# Single changes in a minibinder against archaeal ribosomal protein L5

The target was the large subunit ribosomal protein L5 from Archaea.

Target sequence: MVNKMRELRIEKITLNMCFGNEQEKIDKGMILLERITGSKPVKTRAKKRIPNWNIRPGLPIGCKVTLRGKRADDVLKRLIVAKDKKFDSSNFDGFGNMNFGLREYIDIPEVKYDPDLGILGLQVCVTFERAGFRIKKRRLRKANLSKGHCISKQEVTSFVENKYKVEVIAE

Starting binder sequence: SERRRMRRLLNFFRNQFRNFREYFRENPEVKKIFEELMERFEREIEENPEYFEPYLTDDPSDYFEAFMAFMVLVMEEYERRRRQ

Co-folded model of the target and the binder:
Amino acid sequence: MVNKMRELRIEKITLNMCFGNEQEKIDKGMILLERITGSKPVKTRAKKRIPNWNIRPGLPIGCKVTLRGKRADDVLKRLIVAKDKKFDSSNFDGFGNMNFGLREYIDIPEVKYDPDLGILGLQVCVTFERAGFRIKKRRLRKANLSKGHCISKQEVTSFVENKYKVEVIAE
Amino acid sequence: SERRRMRRLLNFFRNQFRNFREYFRENPEVKKIFEELMERFEREIEENPEYFEPYLTDDPSDYFEAFMAFMVLVMEEYERRRRQ
């Protein structure tokens, strides 16, 4: 019997684009993210909490969209194809996340000729979870996340290799 | 702890620098400025970690928001040097 409460699944995927000081390009990035995902993105704005970073508060600096559930899985599959299904161990951290960037066109027919991905390209962050982890998230949490919820780098790597048929090499 | 999360944020910045290594290779002046400002950031977070507390979470998207703000600083300095 497989223990379904310990199986990994996608909690969320977040797509980000950074435009640096080219704020006028953010609206085009918003359109691109919506075409990629079918969901309305939001602008990312500078926070005021870093005093030595002389950045005007609320300055739009990029855009992002967060996806969950089936849509997250579907979008991730397409983005993995855009990476030619090849990753390395640095794309995975020890905390249940997979991170990668795309600097080239995403093969999406409706957006093939509108490729402005900002100054760094498209940043993708995938967060994984266990089924039991959601139950514990409903409890009040202050500062301490339980170490028993840790998802090892090796476990995420194996899960992604098996589920999405990708190649992961040492960096 | 706060010190562990500070190191995670710093490591995140270094990983993003690596993830976008082709961009920085193609843009060596930006790379140089990034490296200079990164040294300053490392001192700032060590001396005043409370300034970065809103980003010190378990969610990497918060780290990337800090990184995007940092890239604004990098690109503003790049434009300033280019126009001199």

All structures were predicted, and each change's effect on binding was calculated rather than measured.

## Mutant 1: D62->E

D62->E, in binder helix 4, was disfavored by the calculation, so the starting design remained the reference. The aspartate had only grazed target K47, whereas the longer glutamate formed a salt bridge with it. The contacts did not explain the result, although exposed salt bridges often repay little of the cost of shedding water and ordering flexible side chains.

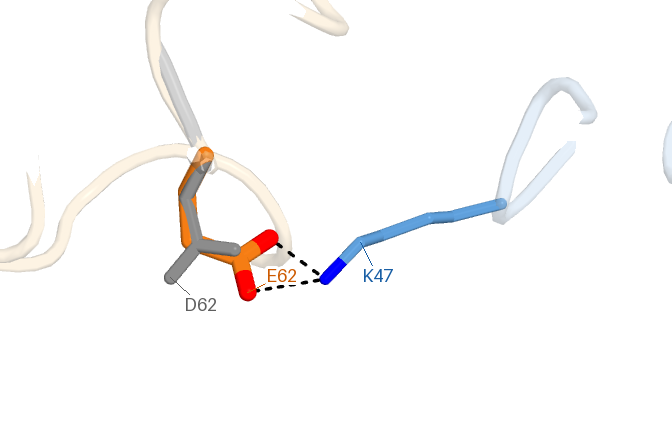
D62->E beside target K47, with the old side chain in gray, the new one in orange and the target in blue. These views use one predicted model apiece and draw its polar contacts as dashes; only those that persist from model to model count as bonds in the text.

## Mutant 2: Y55->L

The calculation strongly disfavored Y55->L in binder helix 3. Tyrosine had rested against target K47 and I50; leucine kept I50 but exchanged K47 for W53. Despite new contacts nearby, binder E44 lost its hydrogen bond to target W53, and binder Y51 and F67 left target P51 and L120. The branched side chain apparently unsettled packing well beyond its own site.

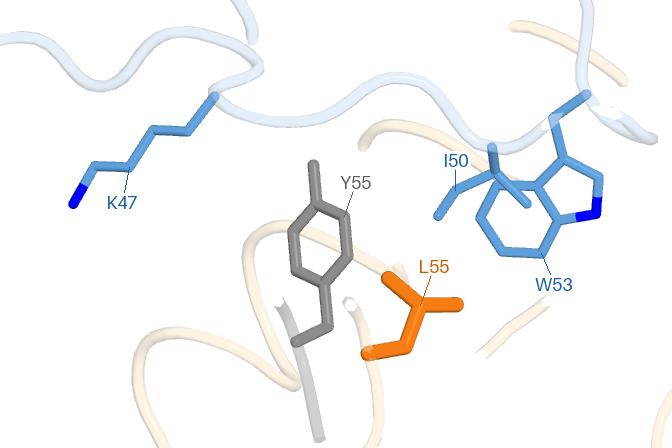
Y55->L with target K47, I50 and W53.

## Mutant 3: R4->D

Reversing a charge in binder helix 1 with R4->D was disfavored. Arginine had brushed target F95, and aspartate made no lasting contact. Binder P54 gained packing, but binder Y55, P60 and M71 lost their contacts with target I50, C125 and I119, respectively. The effect was probably indirect, given how little the arginine had touched.

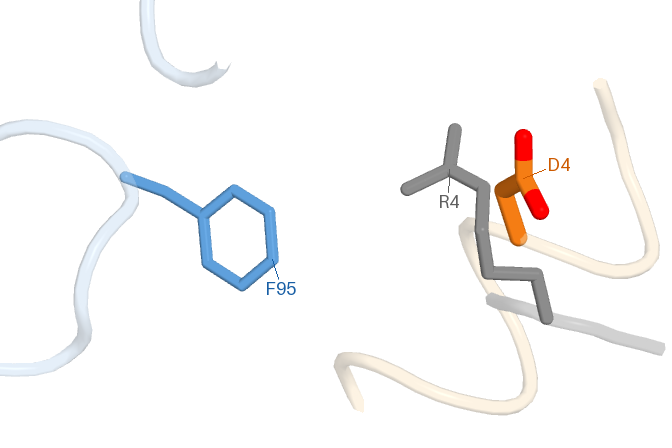
R4->D near target F95.

## Mutant 4: A66->Y

A66->Y, in binder helix 4, was heavily disfavored by the calculation. Alanine had lain at the edge of target W53, and the much larger tyrosine only skimmed K48, I50 and W53. Binder Y55 gained a hydrogen bond to the backbone of target R49, but binder E44 and F52 both lost their hold on target W53. The added ring seemed to crowd the site without packing well itself.

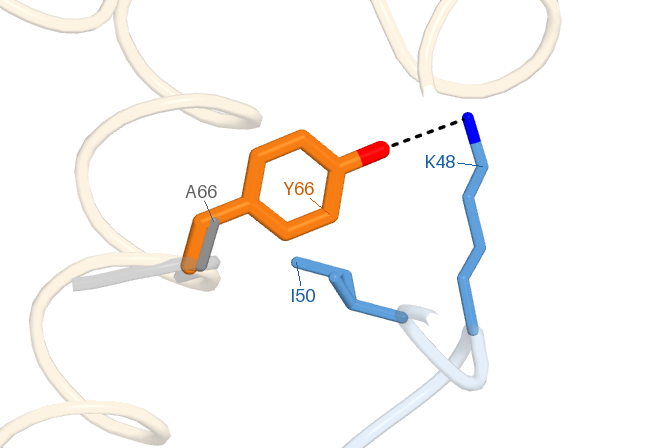
A66->Y with target K48 and I50.

## Mutant 5: Y55->N

The calculation went against Y55->N. The short, polar asparagine retained none of tyrosine's packing on target K47 and I50. Binder F52 also parted from target W53, and binder M68 from target T44 and I61, while binder F64 gained target C125. As with leucine, removing the ring appeared to loosen neighboring contacts.

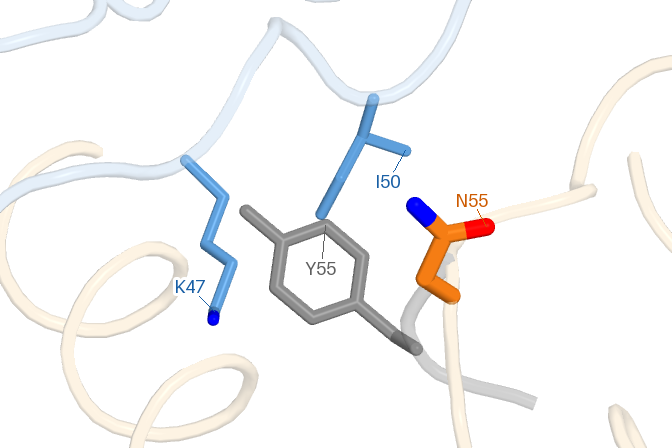
Y55->N with target K47 and I50.

## Mutant 6: E26->M

E26->M, in binder helix 1, was neither favored nor disfavored, and the reference was kept. Methionine gave up the salt bridge to target R103 and found no steady partner. Elsewhere, binder R8 paired with target D93, and some packing contacts were exchanged for others. Either the original bridge contributed little or these adjustments offset its loss.

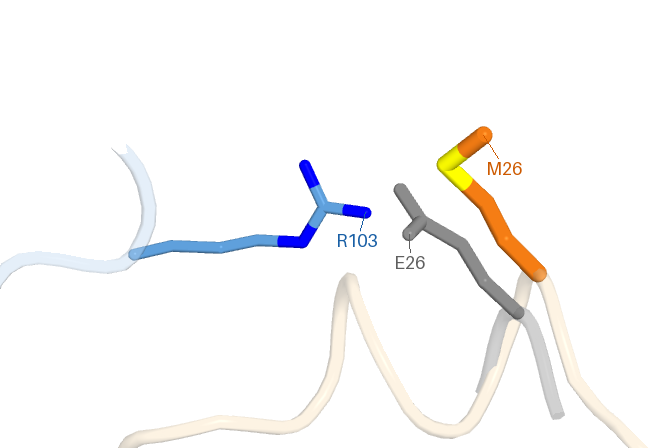
E26->M near target R103.

## Mutant 7: D62->L

Placing leucine at binder position 62, D62->L, was disfavored by the calculation. Like aspartate, leucine made only glancing contact with target K47, and binder P54 gained packing on target K48. The contacts offered no clear cause. Since glutamate had also fared worse, the position seemed to prefer the compact aspartate for reasons beyond charge alone.

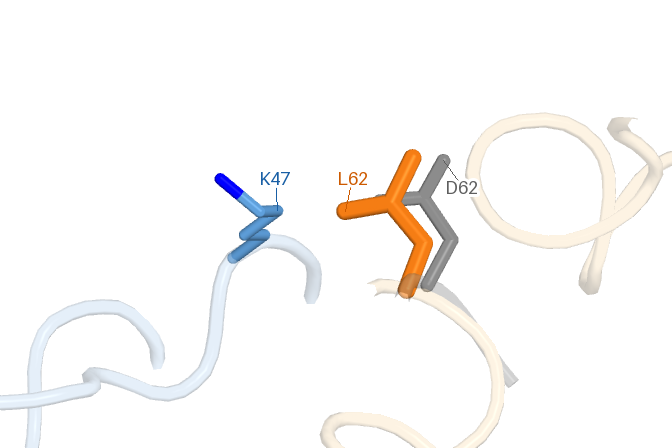
D62->L beside target K47.

## Mutant 8: S61->V

S61->V, in binder helix 4, was favored by the calculation and became the reference. Serine had scarcely reached target K12 and T14, whereas valine packed against T14 on a target strand. Binder P54 also settled against target K47 and K48. Valine's methyl groups probably filled a small gap over the threonine, which offers a nonpolar surface of its own.

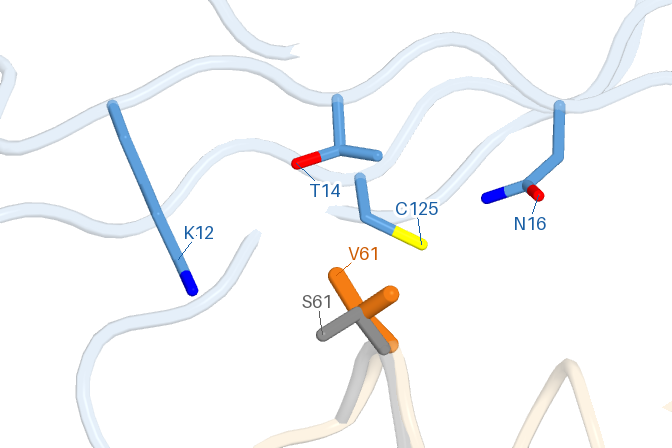
S61->V with target K12, T14, N16 and C125.

## Mutant 9: D59->E

Relative to the new reference, the calculation disfavored D59->E, in the binder loop preceding helix 4. Both acids formed a salt bridge with target K12, so the contacts did not account for the difference. The shorter aspartate may have held the bridge with less flexibility, or better capped the start of the helix.

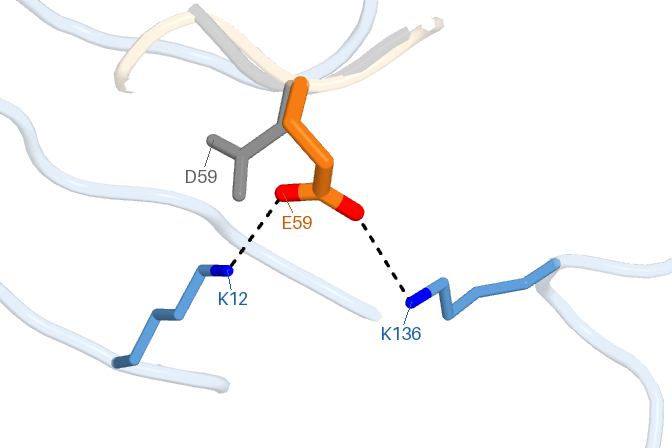
D59->E with target K12 and K136.

## Mutant 10: F52->L

F52->L, in binder helix 3, was disfavored. Phenylalanine had packed against target I50 and W53, but leucine merely grazed I50. The hydrogen bond from binder E44 to target W53 disappeared, as did the contact of binder P54 with target K48. Hydrophobicity alone appeared insufficient where a broad ring had spanned both target side chains.

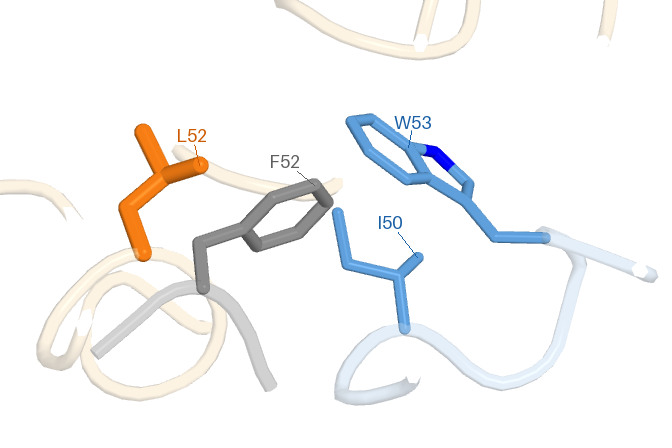
F52->L with target I50 and W53.

## Mutant 11: Y55->W

The larger aromatic substitution Y55->W was disfavored by the calculation. In the current reference, tyrosine both packed on target K47 and I50 and hydrogen-bonded to the K47 backbone. Tryptophan kept the packing and added target K48, to which binder E50 also gained a backbone hydrogen bond. The bond to K47 was lost, however, suggesting that extra surface could not replace tyrosine's particular fit.

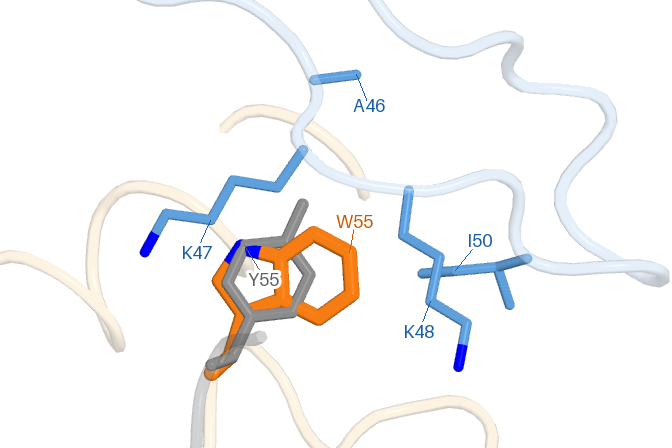
Y55->W with target A46, K47, K48 and I50.

## Mutant 12: Y55->A

The calculation also disfavored Y55->A. Alanine lost tyrosine's packing and hydrogen bond, retaining just a faint contact with target R49, and the binder shifted on the target. New contacts included a salt bridge from binder R21 to target D88, but binder F13 and F52 left target W53. Taken together, the substitutions at position 55 suggested that tyrosine's shape and hydroxyl group helped to position the binder.

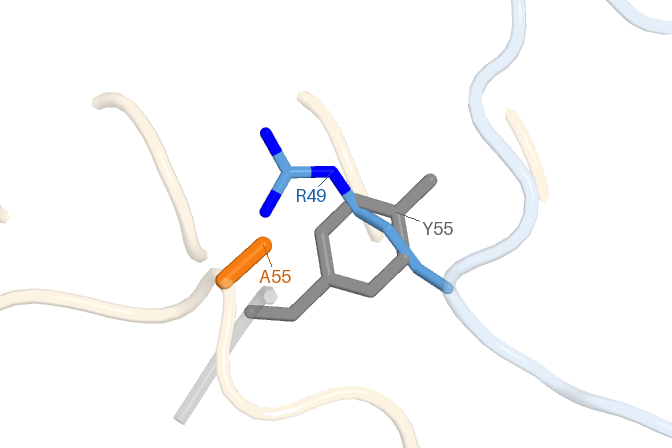
Y55->A near target R49, with the old binder superimposed on the new pose.

## Mutant 13: Y23->P

Y23->P, in binder helix 1, was disfavored by the calculation. In this reference the tyrosine only brushed target R103, and proline made no stable contact. Nevertheless, binder F20, F67 and M71 all lost their packing on target L120. Proline lacks the backbone NH needed for helical hydrogen bonding, and probably distorted the structure that presented this hydrophobic cluster.

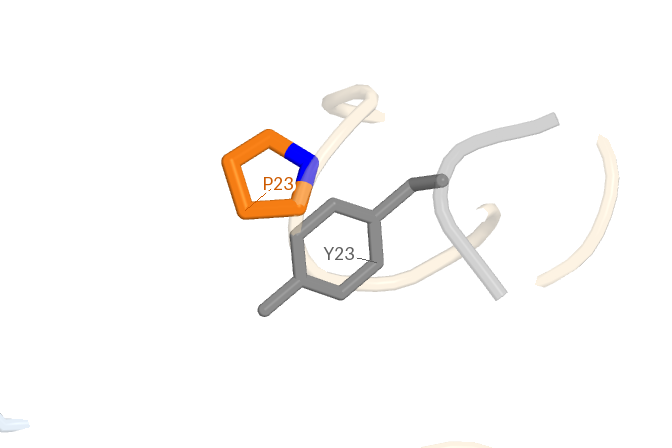
Y23->P, with the old binder superimposed on the new pose and no target residue near enough to be drawn.

## Mutant 14: M68->Q

The calculation favored M68->Q, in binder helix 4, and the new reference carried it together with S61->V. Glutamine preserved methionine's packing on target C18, T44 and I61 while adding a hydrogen bond to the backbone of target M17. Binder F64 gained target C18 and binder E79 hydrogen-bonded to target N21, although binder M71 left target L120. The amide probably satisfied a polar backbone group that methionine could only cover.

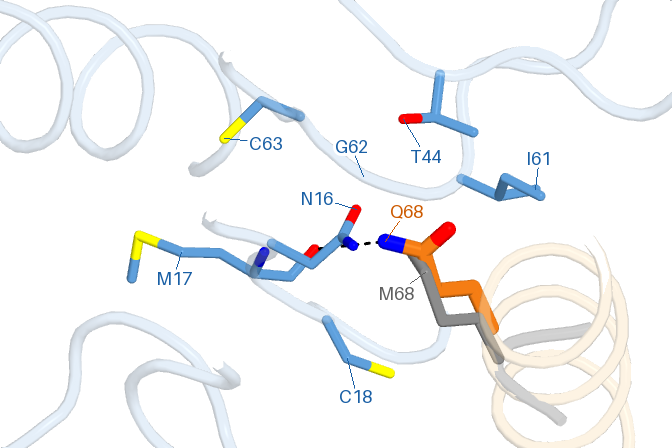
M68->Q with target N16, M17, C18, T44 and I61.

## Mutant 15: N15->D

N15->D, in binder helix 1, was disfavored against this reference. Asparagine had lightly touched target S90, and aspartate made no persistent contact, though binder E22 formed a salt bridge with target R103. The change may have placed a charge near the interface on a side chain too short to reach a partner.

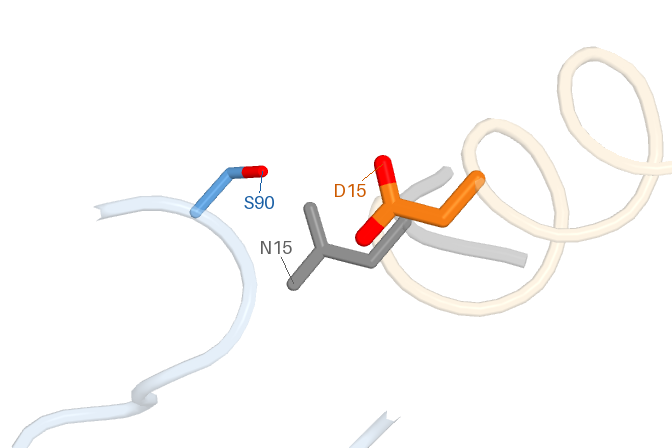
N15->D near target S90.

## Mutant 16: L73->V

The calculation was essentially indifferent to L73->V in binder helix 4, and leucine was retained. Both side chains packed on target W53 and I55. Binder E44 lost its hydrogen bond to target W53, binder R8 paired with target D93, and binder Q68 traded packing on target T44 for a hydrogen bond. The site seemed to tolerate a smaller aliphatic residue that reached the same partners.

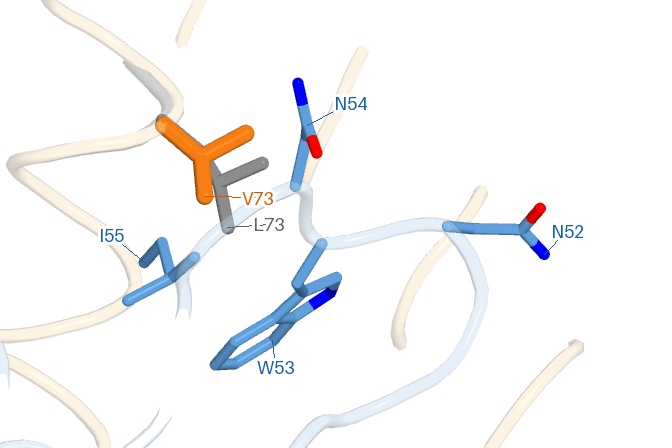
L73->V with target N52, W53, N54 and I55.

## Mutant 17: N15->Q

N15->Q was favored by the calculation and joined the changes carried forward. Where asparagine had hardly reached target S90, glutamine packed against it and formed a hydrogen bond. Binder R8 also gained a salt bridge to target D93, and binder F20 packed on target G121. The extra methylene probably supplied the reach that asparagine and aspartate both lacked.

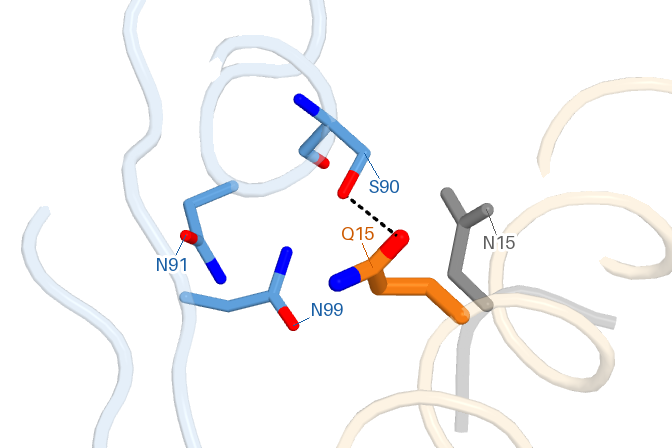
N15->Q with target S90, N91 and N99.

## The resulting design

The best design combined N15->Q/S61->V/M68->Q. The calculation strongly favored it over the starting binder, and its interface was predicted with confidence.

Final binder sequence: SERRRMRRLLNFFRQQFRNFREYFRENPEVKKIFEELMERFEREIEENPEYFEPYLTDDPVDYFEAFQAFMVLVMEEYERRRRQ

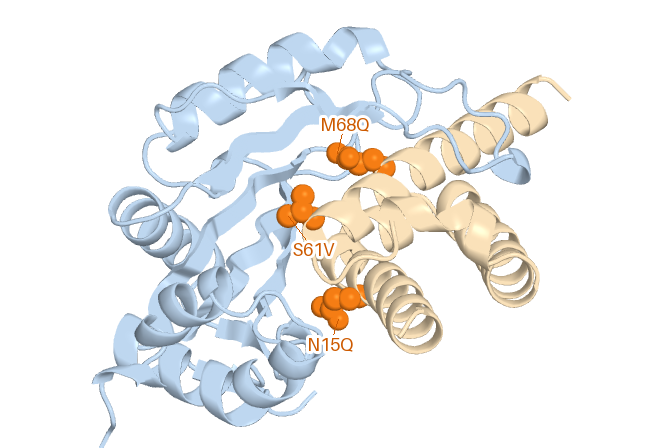
The final complex, with the target in pale blue, the binder in pale orange and the side chains changed from the start as orange spheres.

## What the predictions favored against L5

The modelled interface rested largely on nonpolar patches. Target W53 was surrounded by binder F13, F41, F52, A69, F70 and L73, with a hydrogen bond from binder E44. Here the predictions preferred phenylalanine at 52 and a small residue at 66, while accepting leucine or valine at 73. Beside this patch, tyrosine at binder position 55 suited target K47 and I50 better than any replacement tried. Target I119 and L120 were covered by binder F20, Y23, F24, F67, M71 and M75, of which only Y23 was varied.

The predicted gains came from modest side chains that completed a nearby contact: valine at binder position 61 against target T14, glutamine at 68 reaching the target M17 backbone, and glutamine at 15 reaching target S90. Among charged binder positions, aspartate was preferred at 59, opposite target K12, and at 62, whereas the acid at 26 could be replaced.

The predictions argued against proline within helix 1, aspartate at binder positions 4 or 15, a bulky ring at 66, and removal of the rings at 52 or 55. They also gave no reason to pursue an extra salt bridge or a larger side chain for its own sake.